Side-chain swaps in a nanobody against a DUF6314 protein

The target is a DUF6314 domain-containing protein from Kushneria: MRTIASMEFHSRPGPGSHSGWAGRGQGKVDVESTQTPSGEIILRFHEQGRFTADETAGRAIPFNNVYRWTFLEDRLSLHHERRGIEEAVWLFDLIHDEHSSGLISAHPHPCGKDSYHACLKHDEYGLEMEWTIIGPVKNEHLHYRYYTHRN

The starting nanobody, numbered sequentially like the target, is: QVQLVESGGGLAQAGGSLRLSCAASGRTIDDFGMAWFRQPPGKEREFVAAGRWSGDKTYYADSVKGRFTISRDNAKNTVYLQMNSLKPEDTAVYYCAALSGFPPIHPDEYDYWGQGTQVTVSS

Predicted structure:
Amino acid sequence: MRTIASMEFHSRPGPGSHSGWAGRGQGKVDVESTQTPSGEIILRFHEQGRFTADETAGRAIPFNNVYRWTFLEDRLSLHHERRGIEEAVWLFDLIHDEHSSGLISAHPHPCGKDSYHACLKHDEYGLEMEWTIIGPVKNEHLHYRYYTHRN
Amino acid sequence: QVQLVESGGGLAQAGGSLRLSCAASGRTIDDFGMAWFRQPPGKEREFVAAGRWSGDKTYYADSVKGRFTISRDNAKNTVYLQMNSLKPEDTAVYYCAALSGFPPIHPDEYDYWGQGTQVTVSS
Repeated sequence: MRTIASMEFHSRPGPGSHSGWAGRGQGKVDVESTQTPSGEIILRFHEQGRFTADETAGRAIPFNNVYRWTFLEDRLSLHHERRGIEEAVWLFDLIHDEHSSGLISAHPHPCGKDSYHACLKHDEYGLEMEWTIIGPVKNEHLHYRYYTHRN
Repeated sequence: QVQLVESGGGLAQAGGSLRLSCAASGRTIDDFGMAWFRQPPGKEREFVAAGRWSGDKTYYADSVKGRFTISRDNAKNTVYLQMNSLKPEDTAVYYCAALSGFPPIHPDEYDYWGQGTQVTVSS
């Protein structure tokens, strides 16, 4: 994860999604490494790029996100930090998936009225992550690929 | 940074109309999904209406469908909420909100919010 340098993703909302953000994004990742006071490793993925919705025939919009990955003894904890450390939001923890060599969200994590599920796989090129977010107006499915190479 | 300022609130009679405006500065609203929320007295903030940054899709809470219309004027960098057939239940502070970019990772992930404008509907 320290050597990640770029990312791409595909969003395919399902029935009932009000977002309408079907499309693809790509961008760079700048990884910042720090530690907790107790010595756990923290990696911050500073993600910046452009997203193109399927419906807009090539008009792209800029995006940025900050994801904080905290390496714990038996799990990987994920926070969303786009609005800074003091407004960071815990999303879920990832634990070993007994059905694969990857990681899976430990249990559904309510965030407001939404629930989050994810899985994370490692391969020779980087990381693959799938997200599912289900809520009253959400049915969001995201497929991320993280690469060690910048485009 | 973008700043959002709502206006057009006030007192209305049931069955009447009001139009709210949300003026944006700092960045063009072309780069945002734009929405209206409201907070009725003593209740949690609730969704009212949203439009995609392209303006090609709009979404409404069931309680306002057919009565309220969200729109935007990109030349004036302004988002509107036309409120028709007002009911006392529409009484609330109305907030304009903007979401920059993709995706909504959080249920409450509008990045920028206005200070709100009061709408009061009397019977």

Nothing here is measured: every structure and every effect on binding is a model's prediction.

The first variant is F102→I, in CDR3, and it is predicted to bind better than the starting design. The phenylalanine lies against target F9, W21, F51 and L142. Isoleucine keeps F51, reaches I61 and F63, and makes a backbone hydrogen bond to target N65, suggesting that a compact, branched side chain sits better among these aromatics. This becomes the reference for the next comparison.

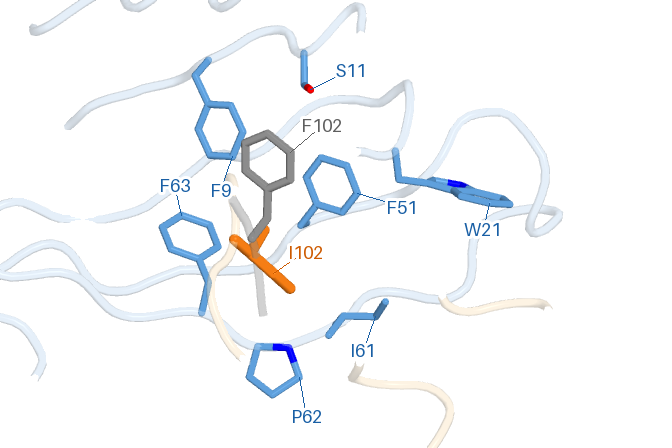
F102→I near target W21, F51, I61 and F63, with the old side chain gray, the new one orange and target residues blue. Only one of the repeated predictions is pictured each time, with dashes for its possible hydrogen bonds; the text goes by what most predictions agree on, which may be fewer bonds.

For I105→E, also in CDR3, the predicted effect on binding is strongly unfavorable. Isoleucine nestles among target Y67, W131, I133 and L142, whereas the glutamate variant cannot be placed reliably. Burying a charge in this hydrophobic pocket is the likely problem, and I105 stays.

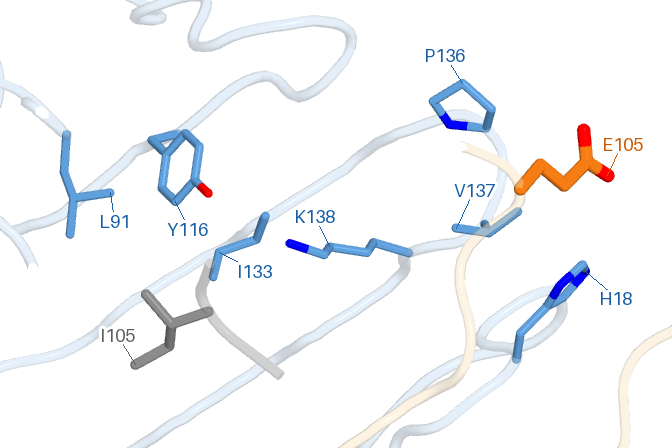
I105→E laid onto the reference pose, near target Y116, I133 and K138.

With H106→E in CDR3, the modelled hold is looser than the reference's. Histidine rests on target H80 and V89. Glutamate keeps H80 and adds salt bridges to R82 and R83, but V89 is lost, as is binder I102's bond to target N65. The new ion pairs may not repay the disturbance to the loop, so the swap is dropped.

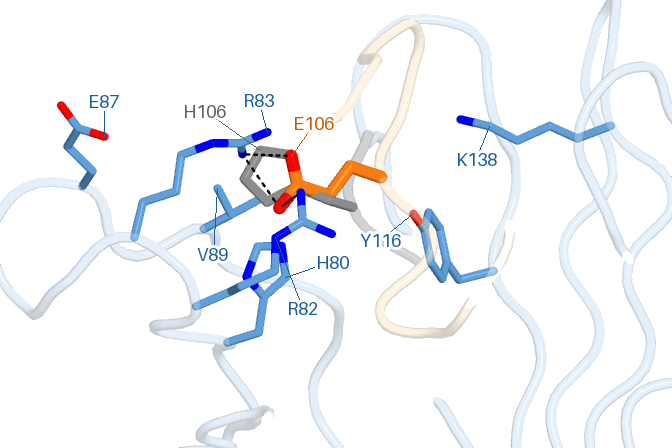
H106→E beside target H80, R82, R83 and V89.

Together, G33→T + W53→R + Y59→F + H106→G improve predicted binding. In CDR1, T33 adds a hydrogen bond to the backbone of target H18 and touches S19. In CDR2, R53 keeps tryptophan's contact with target W21 but loses I61, while F59 trades a hydrogen bond for broader packing along target G16 to H18. G106 gives up side-chain packing, yet its backbone bonds to target Y116 as well as K138. No swap can be credited alone, and all four enter the reference.

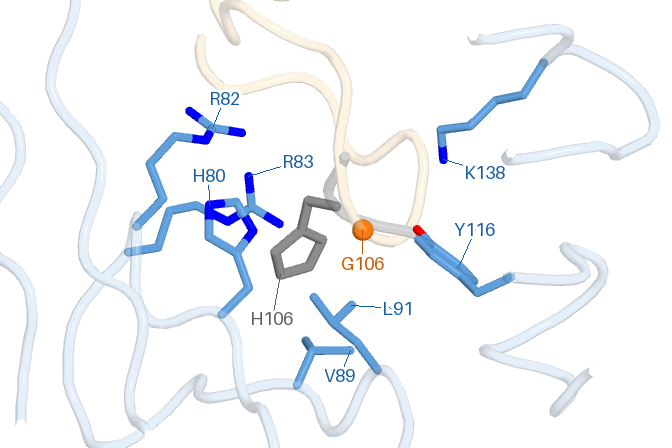
H106→G near target H80, V89, Y116 and K138.

For D30→E + D31→W + S100→R + P103→F, predicted affinity is sharply down, with no dependable pose. D30 in CDR1 and S100 in CDR3 only graze the target, but D31 pairs with target R59, and P103 lies against target F9 and L142. Losing that salt bridge, freeing the proline's backbone or adding bulk could each contribute. None is kept.

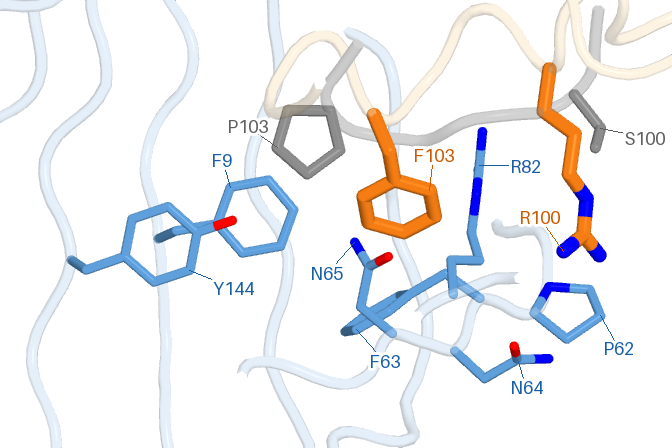
P103→F and S100→R with target F9, F63, N65 and R82.

The F59→Y + I102→F variant, which restores two starting residues, is predicted to bind much worse. Y59 bonds to the backbone of target S17 but leaves G16. F102 still packs in the aromatic patch but loses the bond to target N65. The first variant makes position 102 the likelier cause, and the reference stands.

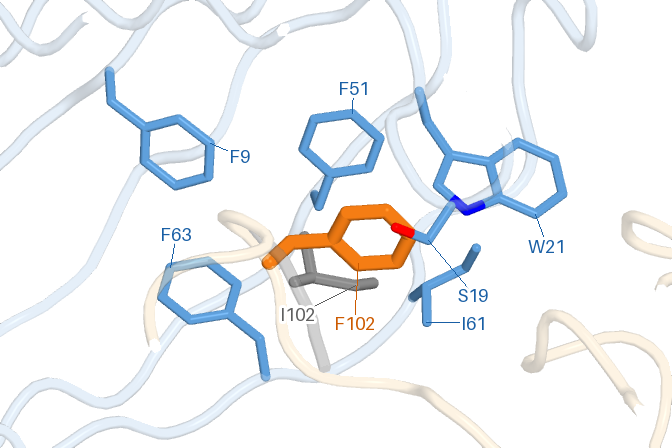
I102→F among target W21, F51, I61 and F63.

The computed verdict on D31→W + P103→A + E109→Q + D111→R is strongly unfavorable, and the complex has no trustworthy arrangement. In the reference, binder D31 pairs with target R59, CDR3's E109 and D111 engage target R82 and R83, and P103 supplies packing. Removing these acids and putting an arginine opposite arginines plausibly spoils the charge match. The set is discarded.

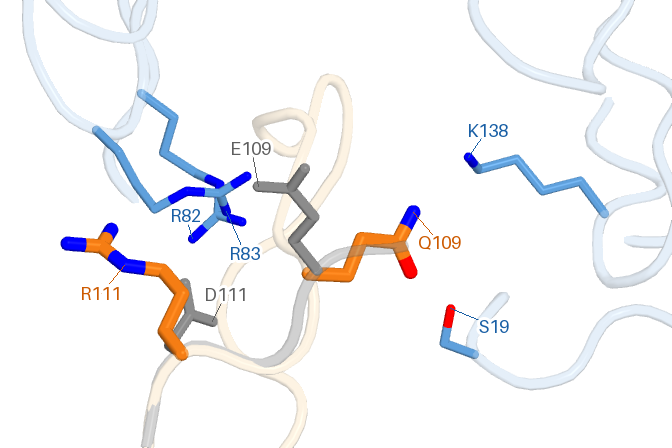
D111→R and E109→Q laid onto the reference pose, near target R82, R83 and K138.

Against the reference, D31→V + I102→Y has a looser predicted hold. Valine still touches target I61 but cannot pair with R59, which binder D30 picks up. Tyrosine gains target F9 but loses I61 and the N65 bond, consistent with a ring fitting less well here. Neither swap is retained.

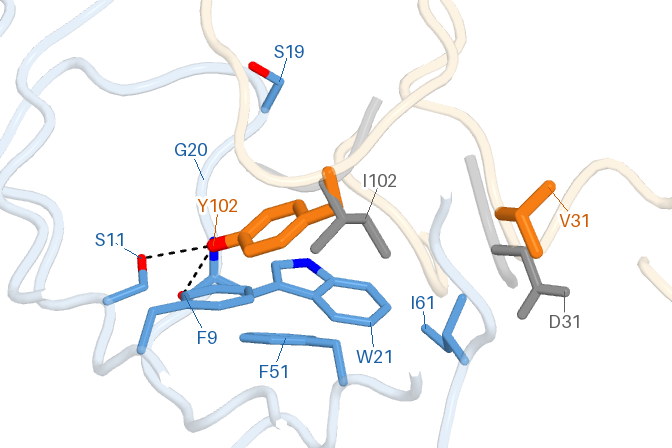
I102→Y and D31→V with target F9, W21, F51 and I61.

K57→R + P107→S makes the nanobody a better predicted binder. Position 57 in CDR2 has no lasting target contact with either side chain. In CDR3, serine gives up proline's packing on target V89 and C111, and binder D108 moves near the like-charged target D114. The contacts do not explain the gain, but both swaps join the reference.

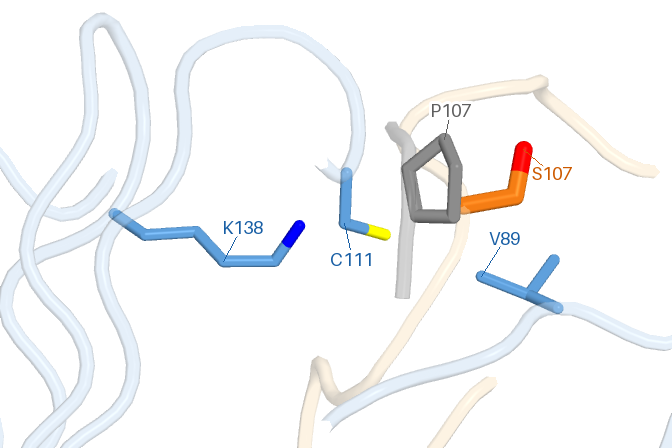
P107→S near target V89, C111 and K138.

With L99→G + D108→G, both in CDR3, modelled affinity is down. Leucine only brushes target S19 and R82, and glycine makes no consistent contact. G108 bonds through its backbone to target R83 and removes the like-charge pairing with D114, but sacrifices V137 packing and the K138 salt bridge. Those losses, or a floppier loop, may outweigh the relief. The reference is unchanged.

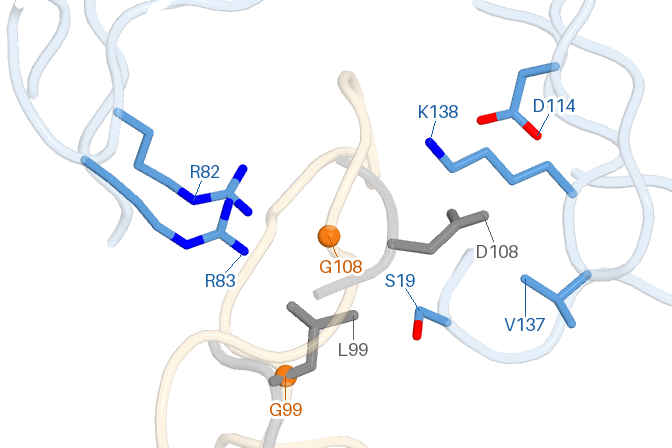
D108→G and L99→G with target S19, R82, D114, V137 and K138.

The L99→K + I102→G variant is expected to bind far worse. Lysine gains packing on target S19, but glycine hardly reaches F9 and F51 and loses I61 and the N65 bond. Binder P103 also leaves target L142. An emptied hydrophobic site is a plausible cause, though lysine may contribute, and both swaps are dropped.

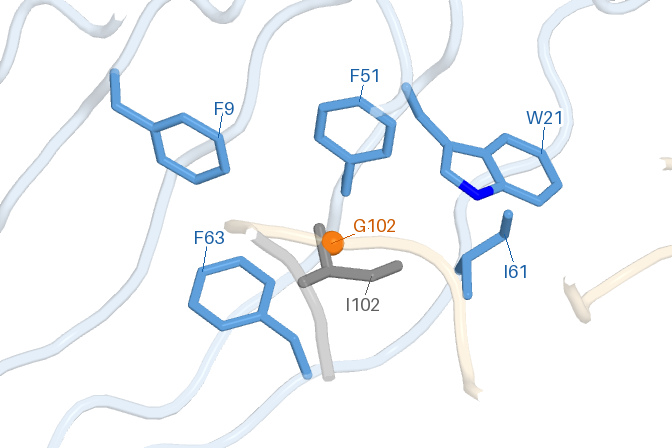
I102→G facing target F9, W21, F51 and I61.

For A50→G + L99→Y, the prediction is favorable. In CDR2, glycine gives up a glancing contact with target H18, while Y99 settles against target S19, which leucine only skims. Binder T33 also bonds to S19, and binder R52 and I102 gain packing on target W21 and F63. A snugger fit around this target loop may be responsible, and the pair is carried forward.

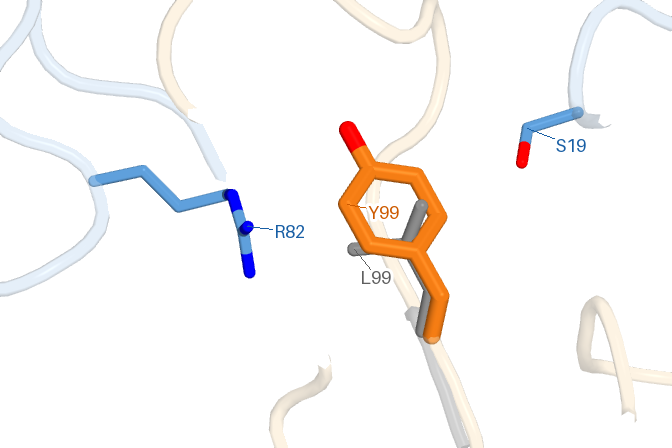
L99→Y beside target S19 and R82.

Compared with this reference, R57→M + Y99→K + I102→L + D111→N has a much looser modelled hold. Position 57 still makes no stable contact, and K99 loses most of the packing on target S19. L102 keeps the N65 bond but exchanges target F63 for W21. N111 replaces salt bridges to target R82 and R83 with a backbone bond to R83. The causes cannot be separated, and none of the swaps stays.

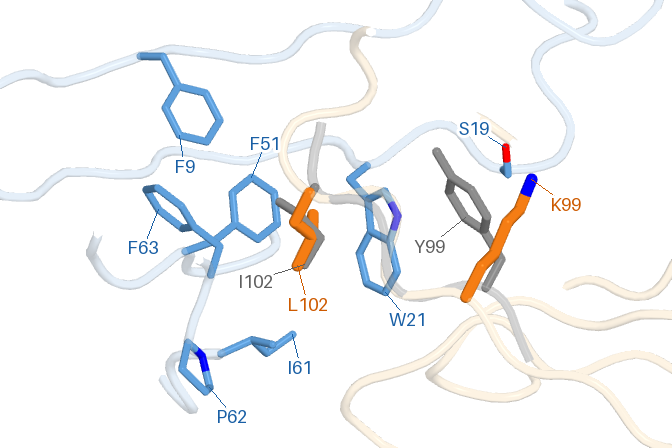
I102→L and Y99→K with target S19, W21, F51, I61 and F63.

Y99→K + I105→L greatly weakens predicted binding. Lysine leaves target S19 and brings its positive charge near R82. Leucine keeps target Y67 and W131 but loses H80, L91 and L142, hinting that this pocket selects for shape as well as hydrophobicity. Either swap could be costly, and neither is adopted.

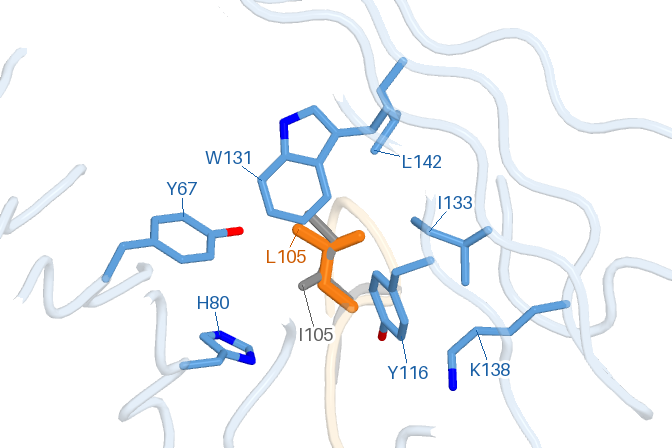
I105→L near target Y67, H80, W131 and L142.

For R57→V + Y110→D, computed affinity is sharply down. Valine grazes target H18, and in CDR3 the aspartate lies against target R82, where tyrosine only skirts R83. The whole nanobody adopts a different pose, so these local contacts say little about the loss. The reference is retained.

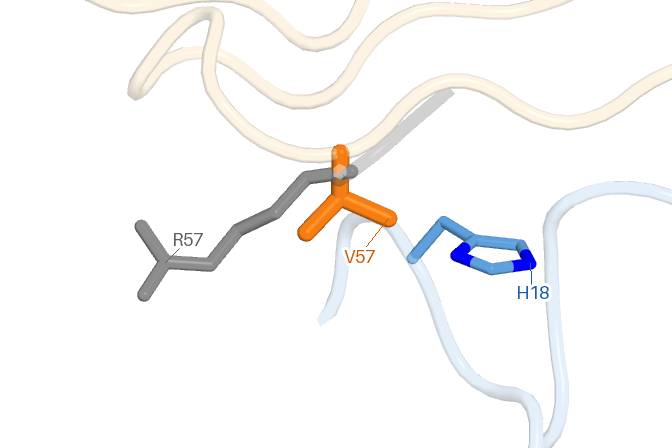
R57→V near target H18, with the earlier binder laid onto the new pose.

The best design carries G33→T + A50→G + W53→R + K57→R + Y59→F + L99→Y + F102→I + H106→G + P107→S. It has a confidently modelled interface and is predicted to bind far better than the start.

Its sequence is: QVQLVESGGGLAQAGGSLRLSCAASGRTIDDFTMAWFRQPPGKEREFVAGGRRSGDRTFYADSVKGRFTISRDNAKNTVYLQMNSLKPEDTAVYYCAAYSGIPPIGSDEYDYWGQGTQVTVSS

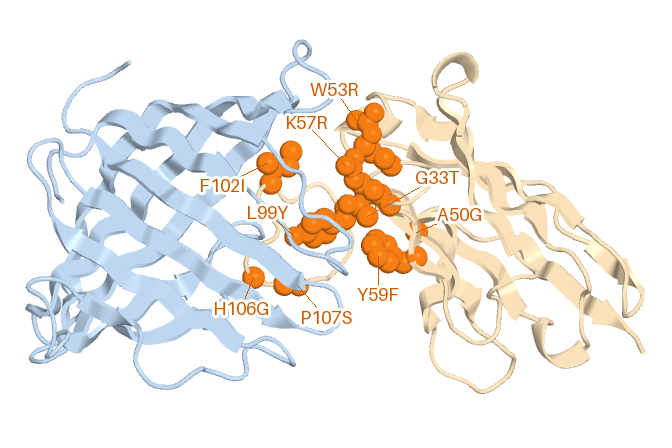
The final complex, with the target pale blue, the binder pale orange and side chains that differ from the start as orange spheres.

The predictions favor a hydrophobic CDR3 tip, with binder I102 against target F51, I61 and F63, P103 against target F9 and L142, and I105 among target Y67, H80, L91, W131 and L142. Single swaps support isoleucine over phenylalanine at 102 and over glutamate at 105. Glycine at binder 106 suffices for backbone bonds to target Y116 and K138.

Around this core, with evidence from combined swaps, the predictions favor binder T33, F59 and Y99 along the target's G16 to S19 loop. They also favor keeping acids opposite the target's basic residues: binder D31 at R59, D108 at K138, and E109 and D111 at the R82 and R83 pair. They argue against a ring or glycine at binder 102, glutamate at 105 or 106, lysine at 99, and removing those acids.